A nanobody against a bacterial DUF427 protein

The target is a bacterial protein containing a DUF427 domain. The binding site combines a stretch of strand, a helical patch near the N-terminus and several loops, and the starting nanobody meets it mainly through CDR2 and CDR3.

Target sequence: MAKIPSWIRPARENWTYHGQTRPPFAVPPEAGQESVWDYPRPPRIESDSREVVVSRNGIEIARTNRALRVLETASPPTYYLPPLDVRVDYLAEASGDSICEWKGLARYWSVALPDQRLLQNAAWSYEDPFEGCEQIAGYFSFYASLLECYVDGTRVKPQPGTIYGGWVTHEVVGPFKGESGSENW

Starting nanobody: QVQLVESGGGSVQAGGSLRLSCAASGSTISTYTMAWFRQAPGKGREGVAVIDKFSFYTDAVKGRFTISQDNAKNTLYLQMNSLKPEDTAMYYCAAISKGGHSILNLNYSFYDYWGQGTQVTVSS

Backbone model:
Amino acid sequence: MAKIPSWIRPARENWTYHGQTRPPFAVPPEAGQESVWDYPRPPRIESDSREVVVSRNGIEIARTNRALRVLETASPPTYYLPPLDVRVDYLAEASGDSICEWKGLARYWSVALPDQRLLQNAAWSYEDPFEGCEQIAGYFSFYASLLECYVDGTRVKPQPGTIYGGWVTHEVVGPFKGESGSENW
Amino acid sequence: QVQLVESGGGSVQAGGSLRLSCAASGSTISTYTMAWFRQAPGKGREGVAVIDKFSFYTDAVKGRFTISQDNAKNTLYLQMNSLKPEDTAMYYCAAISKGGHSILNLNYSFYDYWGQGTQVTVSS
């Protein structure tokens, strides 16, 4: 695990919403639903035993019942899949990095499938996450905007915003970070 | 949408300094995550620095370059010190709508808005 650099700490401290109080604009959840505004900051990591499948045009890239969900205020869950359940031979390392104040430095992967156009930057992983996020080390997460992603056989929808990779399922309600006007969420 | 125009490039001897500017119009840069990219001839476009509530740098420039922005002037800056010949490239200002401070990205494929670039040439 990586230590949290001192220059990251202000980013962790400068949030209005931490999941303790649902703001008035949040959609009230119905029975069987969760509000993303109830998710905590710092994020919580939870095991999810439901079947998760990632595919593209009939080619399965991943299948697992051992996913992890990362839950952070205002965002739909991001799903992290264990590497042994991912066809890593379909992944090519992409150039460029990103940094998350909670998870650390992300590495990006393109999806290269037989006889298909390269899907640039369709996945990411944290090889050496910050303290508190160790569980996702080496796990892969996938953009539902580029790949066909399923939870319990139901196709998910992508989180709004091109840099976010949350998966919207019927069980979560927003509004979601990445929507217009969400700069401070 | 936001329009971006870079300036401040030029030729400099190794060890020298330059300050690049990126003037934004059409939108307020405080609503964007702002970044600098560079491209040497025959090479891919690579991330240099990105700023939101904090700054993130590629390893090659860490400690030598400083990204900053002045919201009152709607301008992004790159202060480049201790320049090396390998810093020779076309430098581009880039923006994506602010998604918060959880992700600062140096991957060019995520950026929606680009300037036309300013050339930096560092001679030995």
């Amino acid at each position: 695990m990586a230590k949290i650099p001192s220059w990251i700490r202000p980013a962790r401290e400068n949030w209005t919403y931490h999941g303790q109080t649902r703001p008035p604009f949040a959609v009230p959840p119905e029975a069987g639903q969760e509000s993303v505004w109830d998710y905590p900051r710092p994020p919580r990591i939870e095991s999810d035993s439901r079947e998760v499948v990632v595919s593209r045009n009939g080619i399965e890239i991943a299948r697992t019942n051992r996913a992890l969900r990362v839950l952070e205020t205002a965002s739909p869950p991001t799903y992290y899949l264990p590497p042994l359940d991912v066809r890593v031979d379909y992944l090519a390392e992409a150039s460029g990095d990103s940094i998350c104040e909670w998870k650390g430095l992300a590495r990006y992967w393109s999806v290269a499938l037989p006889d298909q156009r390269l899907l640039q930057n369709a996945a990411w992983s944290y090889e050496d996450p910050f303290e508190g996020c160790e569980q996702i080390a080496g796990y892969f997460s996938f953009y539902a905007s580029l790949l066909e992603c399923y939870v319990d056989g139901t196709r998910v929808k992508p989180q709004p915003g091109t840099i976010y990779g949350g998966w919207v399922t019927h069980e979560v309600v927003g509004p979601f970070k990445g929507e217009s006007g969400s700069e401070n969420w | 949408q936001v329009q971006l125009v870079e300036s401040g490039g030029g030729s400099v001897q190794a060890g020298g300094s330059l300050r690049l500017s990126c003037a934004a119009s059409g939108s307020t840069i405080s609503t964007y995550t702002m970044a600098w990219f560079r491209q040497a001839p025959g090479k891919g476009r690579e991330g240099v620095a990105v700023i939101d509530k904090f700054s993130f740098y590629t390893d090659a420039v860490k400690g030598r370059f400083t990204i900053s922005q002045d919201n009152a002037k709607n301008t992004l800056y790159l202060q480049m010190n201790s320049l090396k010949p390998e810093d020779t490239a076309m430098y581009y200002c880039a923006a994506i709508s602010k998604g918060g401070h959880s992700i600062l990205n140096l991957n060019y494929s995520f950026y929606d808005y680009w300037g036309q670039g300013t050339q930096v040439t560092v001679s030995s």

Residues are numbered sequentially along each chain, not by an antibody scheme. All structures and binding outcomes here are computer predictions, not measurements. Each mutant is built on and compared with the reference, the best design so far. Substitutions are always in the nanobody, and target residues are identified as such.

What does Thr31→Val do in CDR1, where the threonine only grazes target Glu183?

Prediction: Binding is unchanged. Valine, similar in shape but without a hydroxyl, makes the same faint contact, so the hydroxyl probably contributes little.

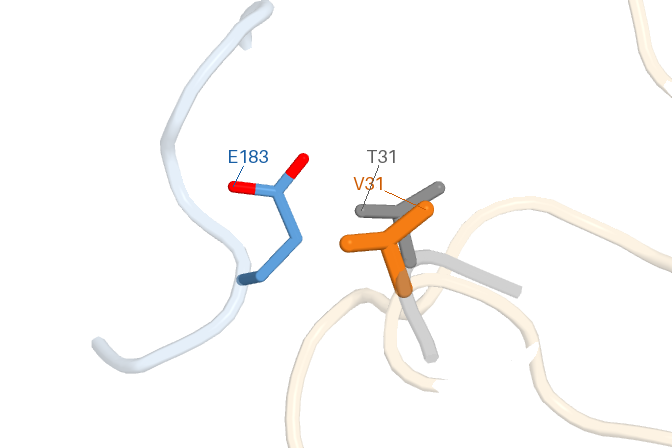
Thr31→Val beside target Glu183, with the old side chain gray, the new one orange and target residues blue. The close-ups each come from a single predicted structure, whose polar contacts are dashed; some don't hold up in repeat predictions, and the text doesn't count them.

In CDR3, Asn107 rests against target Gly96 and hydrogen-bonds to target Asn121 and the backbone of target Ser95. How does Asn107→His fare?

Prediction: Binding is reduced, and the mutant has no reliable modelled position on the target. The rigid ring may be too bulky for a spot so close to the target backbone.

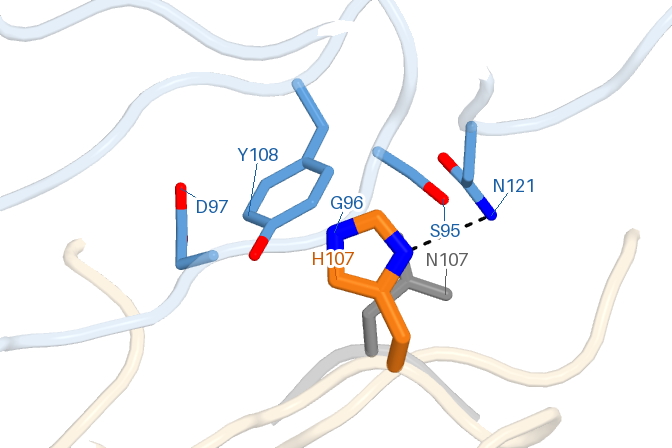
Asn107→His with target Ser95, Gly96, Tyr108 and Asn121.

What follows from Ser55→Ala/Ile103→Val/Phe110→Glu? Ser55 brushes target Trp7, Ile103 leans on target Ile163, and Phe110 lies against target Tyr108, Asn121, Tyr143 and Ile163.

Prediction: Binding is greatly reduced, with no dependable docked structure. Putting a charge among mostly aromatic and aliphatic neighbours makes Glu110 the likeliest cause, though this mutant cannot separate the substitutions.

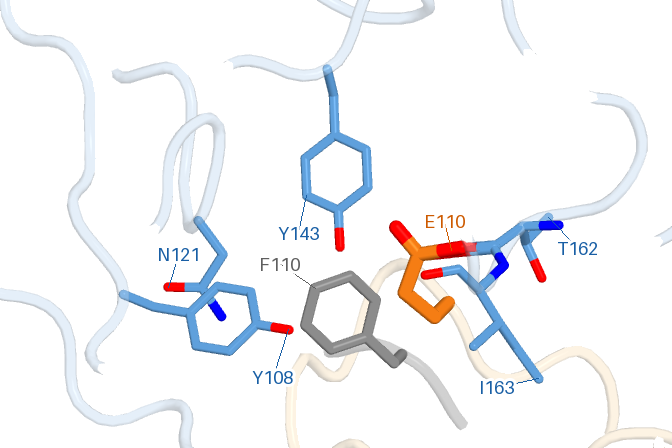
Phe110→Glu with target Tyr108, Asn121, Tyr143 and Ile163.

Asn105 sits against target Ser98 and hydrogen-bonds to target Tyr108. What is the effect of Asn105→Thr?

Prediction: Binding is improved, and this mutant becomes the reference. Thr105 hydrogen-bonds to target Ser98 and also reaches target Ile163. Threonine probably suits this mixed surface by offering both a hydroxyl and a methyl group, and its branched shape favors the extended backbone that runs alongside the target strand.

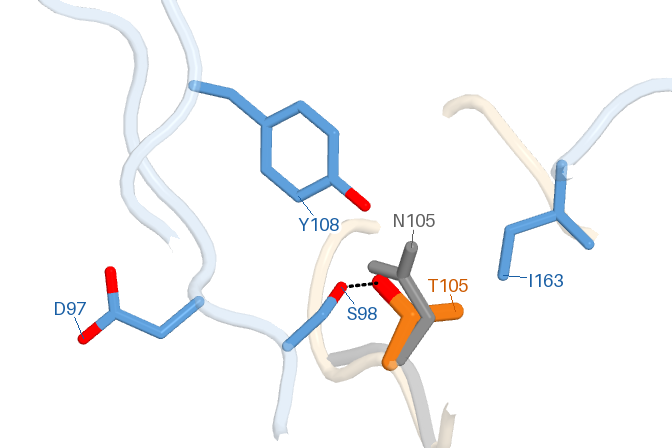
Asn105→Thr with target Asp97, Ser98, Tyr108 and Ile163.

How does Ser55→Ala/Gly100→Arg/Leu106→Glu compare? Ser55 skims target Trp7, Gly100 lies loosely near target Trp15, Tyr164, Lys177, Ser182 and Glu183, and Leu106 pairs backbone to backbone with target Asp97.

Prediction: Binding is sharply reduced, and no trustworthy complex emerges. Arginine may crowd the space around position 100, or Glu106 may be repelled by target Asp97, but neither effect is isolated.

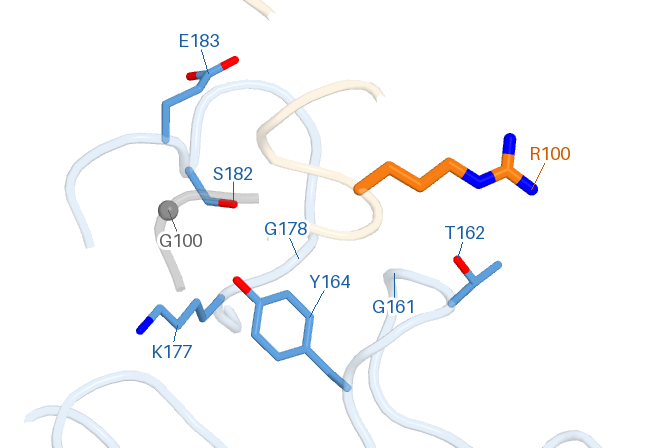
Gly100→Arg, laid onto the earlier design's pose, with target Tyr164, Lys177 and Glu183.

Asn107 hydrogen-bonds to target Ser95 and Asn121 and contacts target Gly96 and Tyr108. What happens with Asn107→Gly?

Prediction: Binding is essentially unchanged. Glycine keeps only light contact, while Thr105 switches its hydrogen bond from target Ser98 to Tyr108 and Phe110 regains contact with target Asn121. The asparagine's bonds appear dispensable, which supports bulk as the difficulty with histidine.

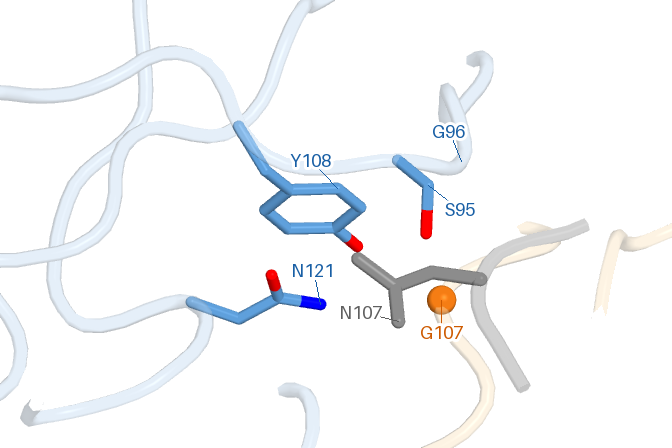
Asn107→Gly with target Ser95, Gly96, Tyr108 and Asn121.

Gly100 has only glancing contacts, including target Tyr164 and Lys177. What does Gly100→Ser bring?

Prediction: Binding stays about the same. Ser100 hydrogen-bonds to target Tyr164 through its backbone, something glycine also does in the starting design. A small side chain seems to fit without adding anything.

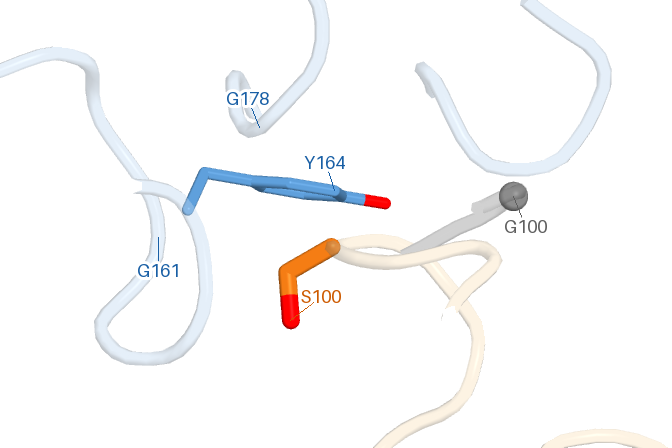
Gly100→Ser, with the old binder laid onto the new pose, near target Gly161, Tyr164 and Gly178.

What is the result of Lys53→Arg/Thr105→Lys/Phe110→Met? Lys53 has no lasting target contact, Thr105 engages target Ser98 and Ile163, and Phe110 rests on target Tyr108, Tyr143, Thr162 and Ile163.

Prediction: A large reduction in binding results, and the nanobody cannot be placed with confidence. Long, flexible side chains replace a compact threonine and a flat ring, both bordering target Ile163. Either could spoil the fit, and their shares are unknown.

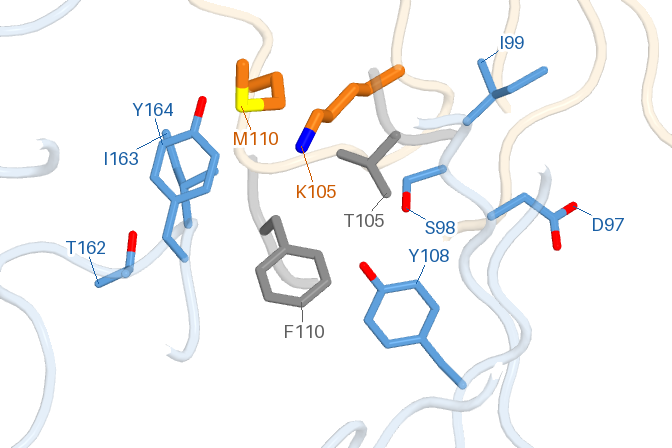
Thr105→Lys and Phe110→Met with target Ser98, Tyr108, Thr162 and Ile163.

His101 makes only slight contact with target Trp15 and Lys177. How does His101→Ser perform?

Prediction: Binding is improved, making this the new reference. Ser101 hydrogen-bonds to target Tyr164, while Gly99 loses its backbone bond to that residue. Ser102 settles against target Trp15, and Lys98 bonds to the backbone of target Glu179. Removing a poorly engaged ring may let the loop seat better.

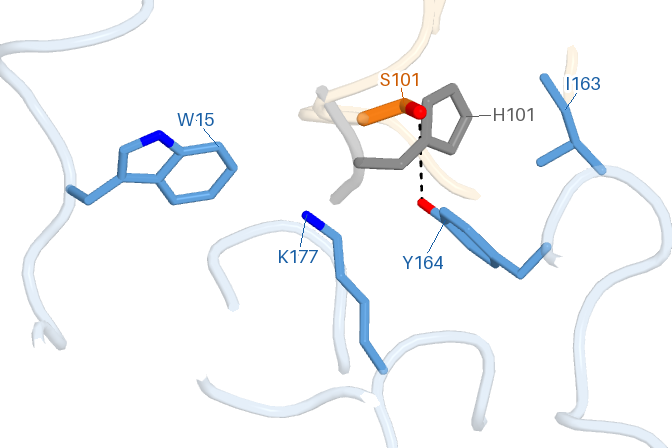
His101→Ser with target Trp15, Ile163, Tyr164 and Lys177.

In CDR2, Phe56 covers target Asp97, Ser98, Ile99 and Leu105. What comes of Phe56→Tyr?

Prediction: Binding is unchanged. Tyrosine keeps most of the packing and hydrogen-bonds to target Asp97, while Lys98 loses its bond to target Glu179. The ring probably does the useful work, and the new bond may merely replace bonds to water.

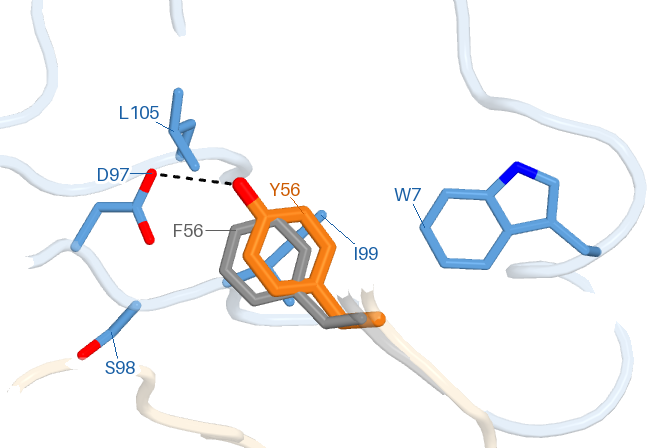
Phe56→Tyr with target Asp97, Ser98, Ile99 and Leu105.

Phe110 spans target Tyr108, Tyr143, Thr162 and Ile163. What does Phe110→Leu do?

Prediction: Binding is reduced. Leucine still touches target Ile163 and makes a backbone hydrogen bond to target Thr162, but it no longer packs against either tyrosine, and other CDR3 contacts rearrange. This patch seems to need the breadth of an aromatic ring, consistent with the mutants carrying glutamate or methionine here.

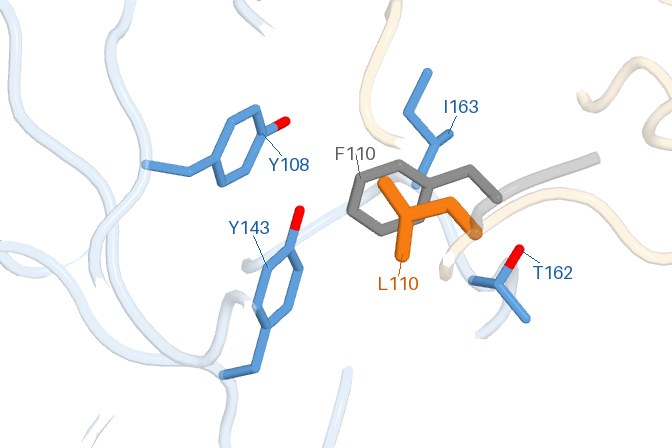
Phe110→Leu with target Tyr108, Tyr143, Thr162 and Ile163.

Ser97 in CDR3 makes no consistent contact with the target. What is the outcome of Ser97→Asn?

Prediction: Binding is about level with the reference. Asparagine also stays clear of the target. Gly99 and Gly100 gain backbone bonds while Lys98 and Ser102 lose contacts, with no apparent net effect.

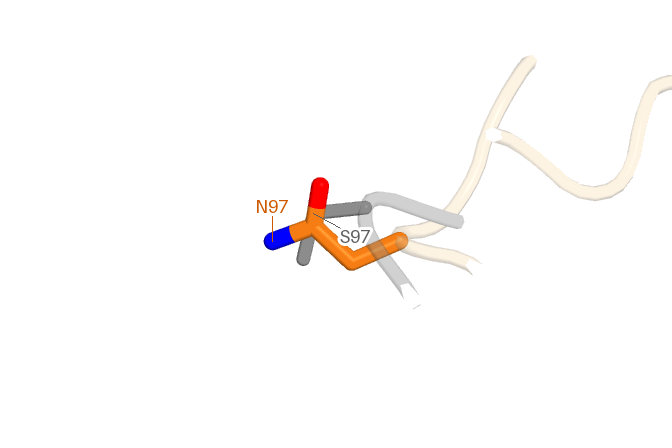
Ser97→Asn, with no target residue close enough to be drawn.

What about Gly99→Asn/Gly100→Ser/Ser102→Gly? Both glycines lightly touch target Glu183, Gly100 also brushes target Trp15 and Lys177, and Ser102 rests on target Trp15.

Prediction: Binding is largely unchanged. Asn99 and Gly102 make only faint contacts, and the backbone of Ser100 bonds to target Tyr164 as Ser101 loses its own bond there. This stretch appears to tolerate exchanges among small residues in this reference, although opposing effects could cancel.

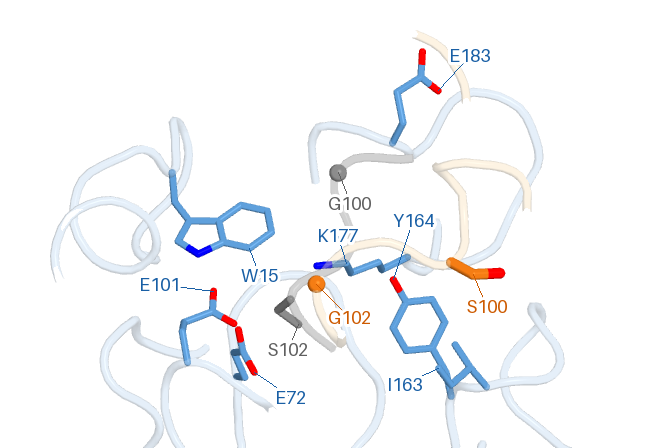
Ser102→Gly and Gly100→Ser with target Trp15, Glu101, Tyr164 and Lys177.

How does Phe54→Tyr/Lys98→Pro/Asn107→Val fare? Phe54 nestles among target Trp7, Ile8, Ala11 and Ile99. Lys98 contacts target Gly178 and bonds to the backbone of target Glu179. Asn107 bonds to target Ser95 and Asn121 while touching target Gly96 and Tyr108.

Prediction: Binding is greatly improved, and all three substitutions pass into the reference. Tyr54 keeps the hydrophobic contacts and adds hydrogen bonds to the backbone of target Ile99 and Glu101. Pro98 lies against target Gly178 and Glu183 and may stiffen CDR3. Val107 fits against target Gly96, Tyr108 and Asn121, trading polar bonds for compact packing. Each is a plausible contributor, but the gain can only be credited to the set.

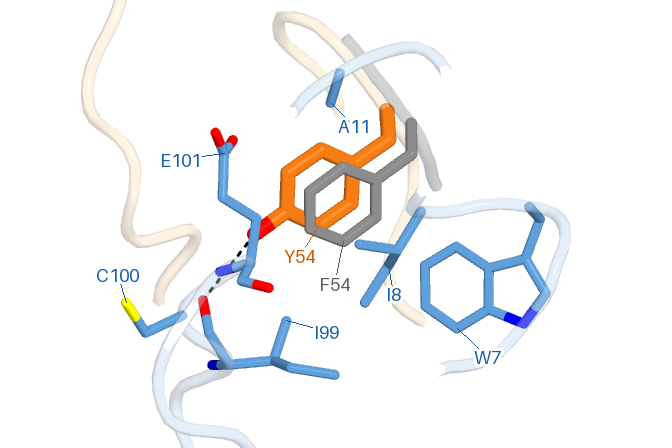
Phe54→Tyr with target Trp7, Ile8, Ala11, Ile99 and Glu101.

What happens with Tyr54→Gln/Ser55→Asn/Ile103→Glu? Tyr54 bridges the target's helical patch and the backbone of its Ile99 and Glu101, Ser55 grazes target Trp7, and Ile103 now sits on target Cys100.

Prediction: Binding is reduced. Gln54 retains only target Trp7 and Ala11, losing the backbone bonds. Asn55 remains peripheral, and Glu103 keeps target Cys100 while bonding to target Tyr108. Losing the ring at position 54 is a likely cause, though the new charge at 103 may also cost something.

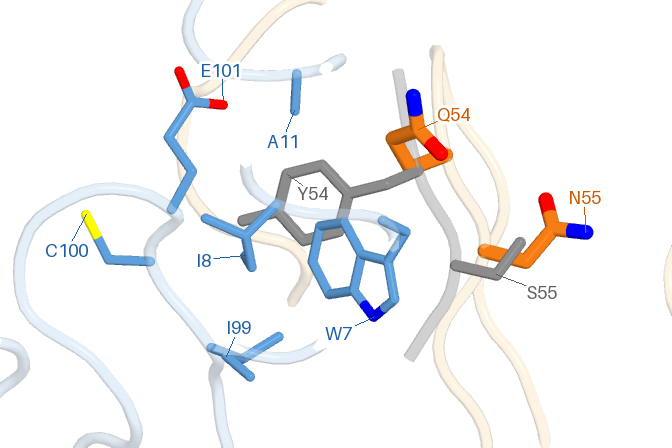
Tyr54→Gln and Ser55→Asn with target Trp7, Ile8, Ala11, Ile99 and Glu101.

With Ile103 resting on target Cys100, what does Ile103→Val do by itself?

Prediction: Binding shows no real change. Valine contacts target Cys100 and Ile163, so either branched hydrophobic residue seems adequate. This suggests that Val103 was not the main problem in the earlier mutant containing Glu110.

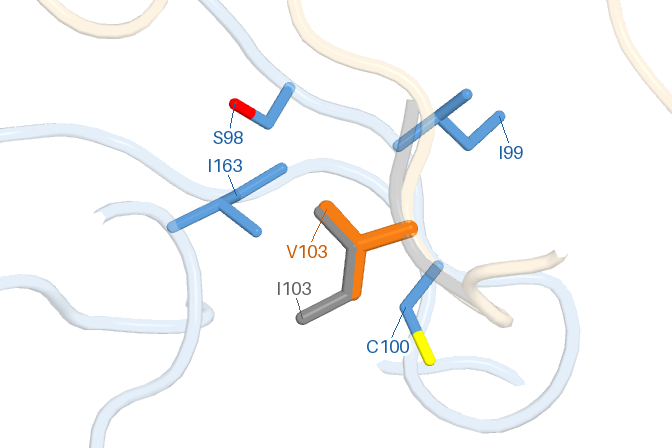
Ile103→Val with target Ser98, Ile99, Cys100 and Ile163.

Ser102 now hydrogen-bonds to target Glu72 and Trp102 and pairs its backbone with target Glu101. What is the effect of Ser102→Gly alone?

Prediction: Binding is reduced. Glycine loses these bonds, and Tyr54, Pro98 and Gly100 each give up contact as well. The same substitution is tolerated in the earlier combination, whose reference has Ser102 merely leaning on target Trp15. Serine therefore seems to matter once it is seated in this polar network.

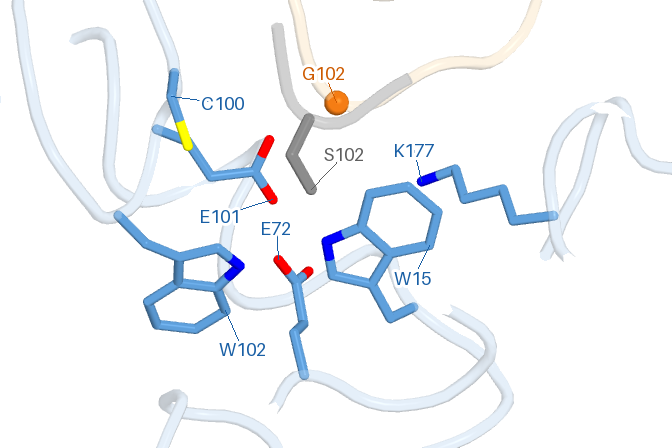
Ser102→Gly with target Trp15, Glu72, Glu101 and Trp102.

Ser101 lies against target Tyr164. How does Ser101→Trp compare?

Prediction: Binding is reduced. Tryptophan spreads over target Gly161, Ile163 and Tyr164, but Tyr54 loses its bonds to the target backbone and Thr31 leaves target Glu183. The large ring probably shifts the nanobody at the expense of contacts elsewhere, in keeping with serine also outperforming histidine here.

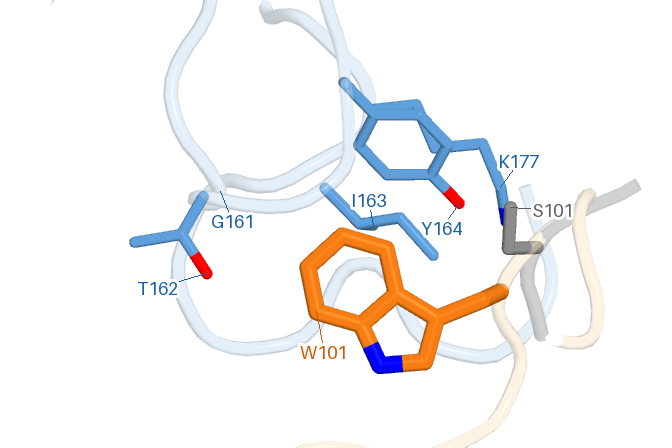
Ser101→Trp with target Gly161, Ile163, Tyr164 and Lys177.

The best design overall carries Phe54→Tyr/Lys98→Pro/His101→Ser/Asn105→Thr/Asn107→Val. Its predicted binding is greatly improved over the start, and its interface is modelled with confidence.

Final nanobody: QVQLVESGGGSVQAGGSLRLSCAASGSTISTYTMAWFRQAPGKGREGVAVIDKYSFYTDAVKGRFTISQDNAKNTLYLQMNSLKPEDTAMYYCAAISPGGSSILTLVYSFYDYWGQGTQVTVSS

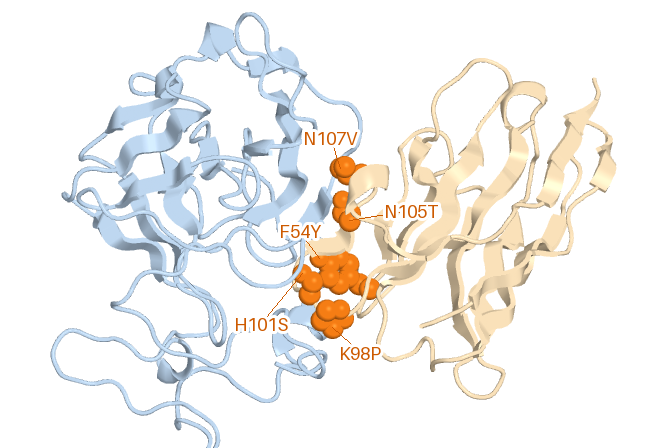
The final complex, with the target pale blue, the nanobody pale orange and side chains that differ from the start as orange spheres.

For this target, the predictions favor a CDR3 that runs along the target strand, with the backbones of Ser102, Leu104 and Leu106 pairing with target Glu101, Ile99 and Asp97. Compact side chains suit this stretch: serine at 101, serine at 102 to reach target Glu72 and Trp102, isoleucine or valine at 103, and threonine at 105 beside target Ser98.

They also favor aromatic rings around that pairing. Tyr54 joins the target's helical patch to its strand, phenylalanine or tyrosine at 56 covers target Ile99 and Leu105, and Phe110 spans target Tyr108, Tyr143 and Ile163. Tyr54, Pro98 and Val107 are best kept together, since their benefit is seen only as a set.

The predictions argue against large rings at 101, histidine at 107, glycine at 102 in the final design, and giving up the ring at 110 or, less certainly, at 54. New charges at 100, 103, 105, 106 and 110 also warrant caution, though each appears only alongside other substitutions.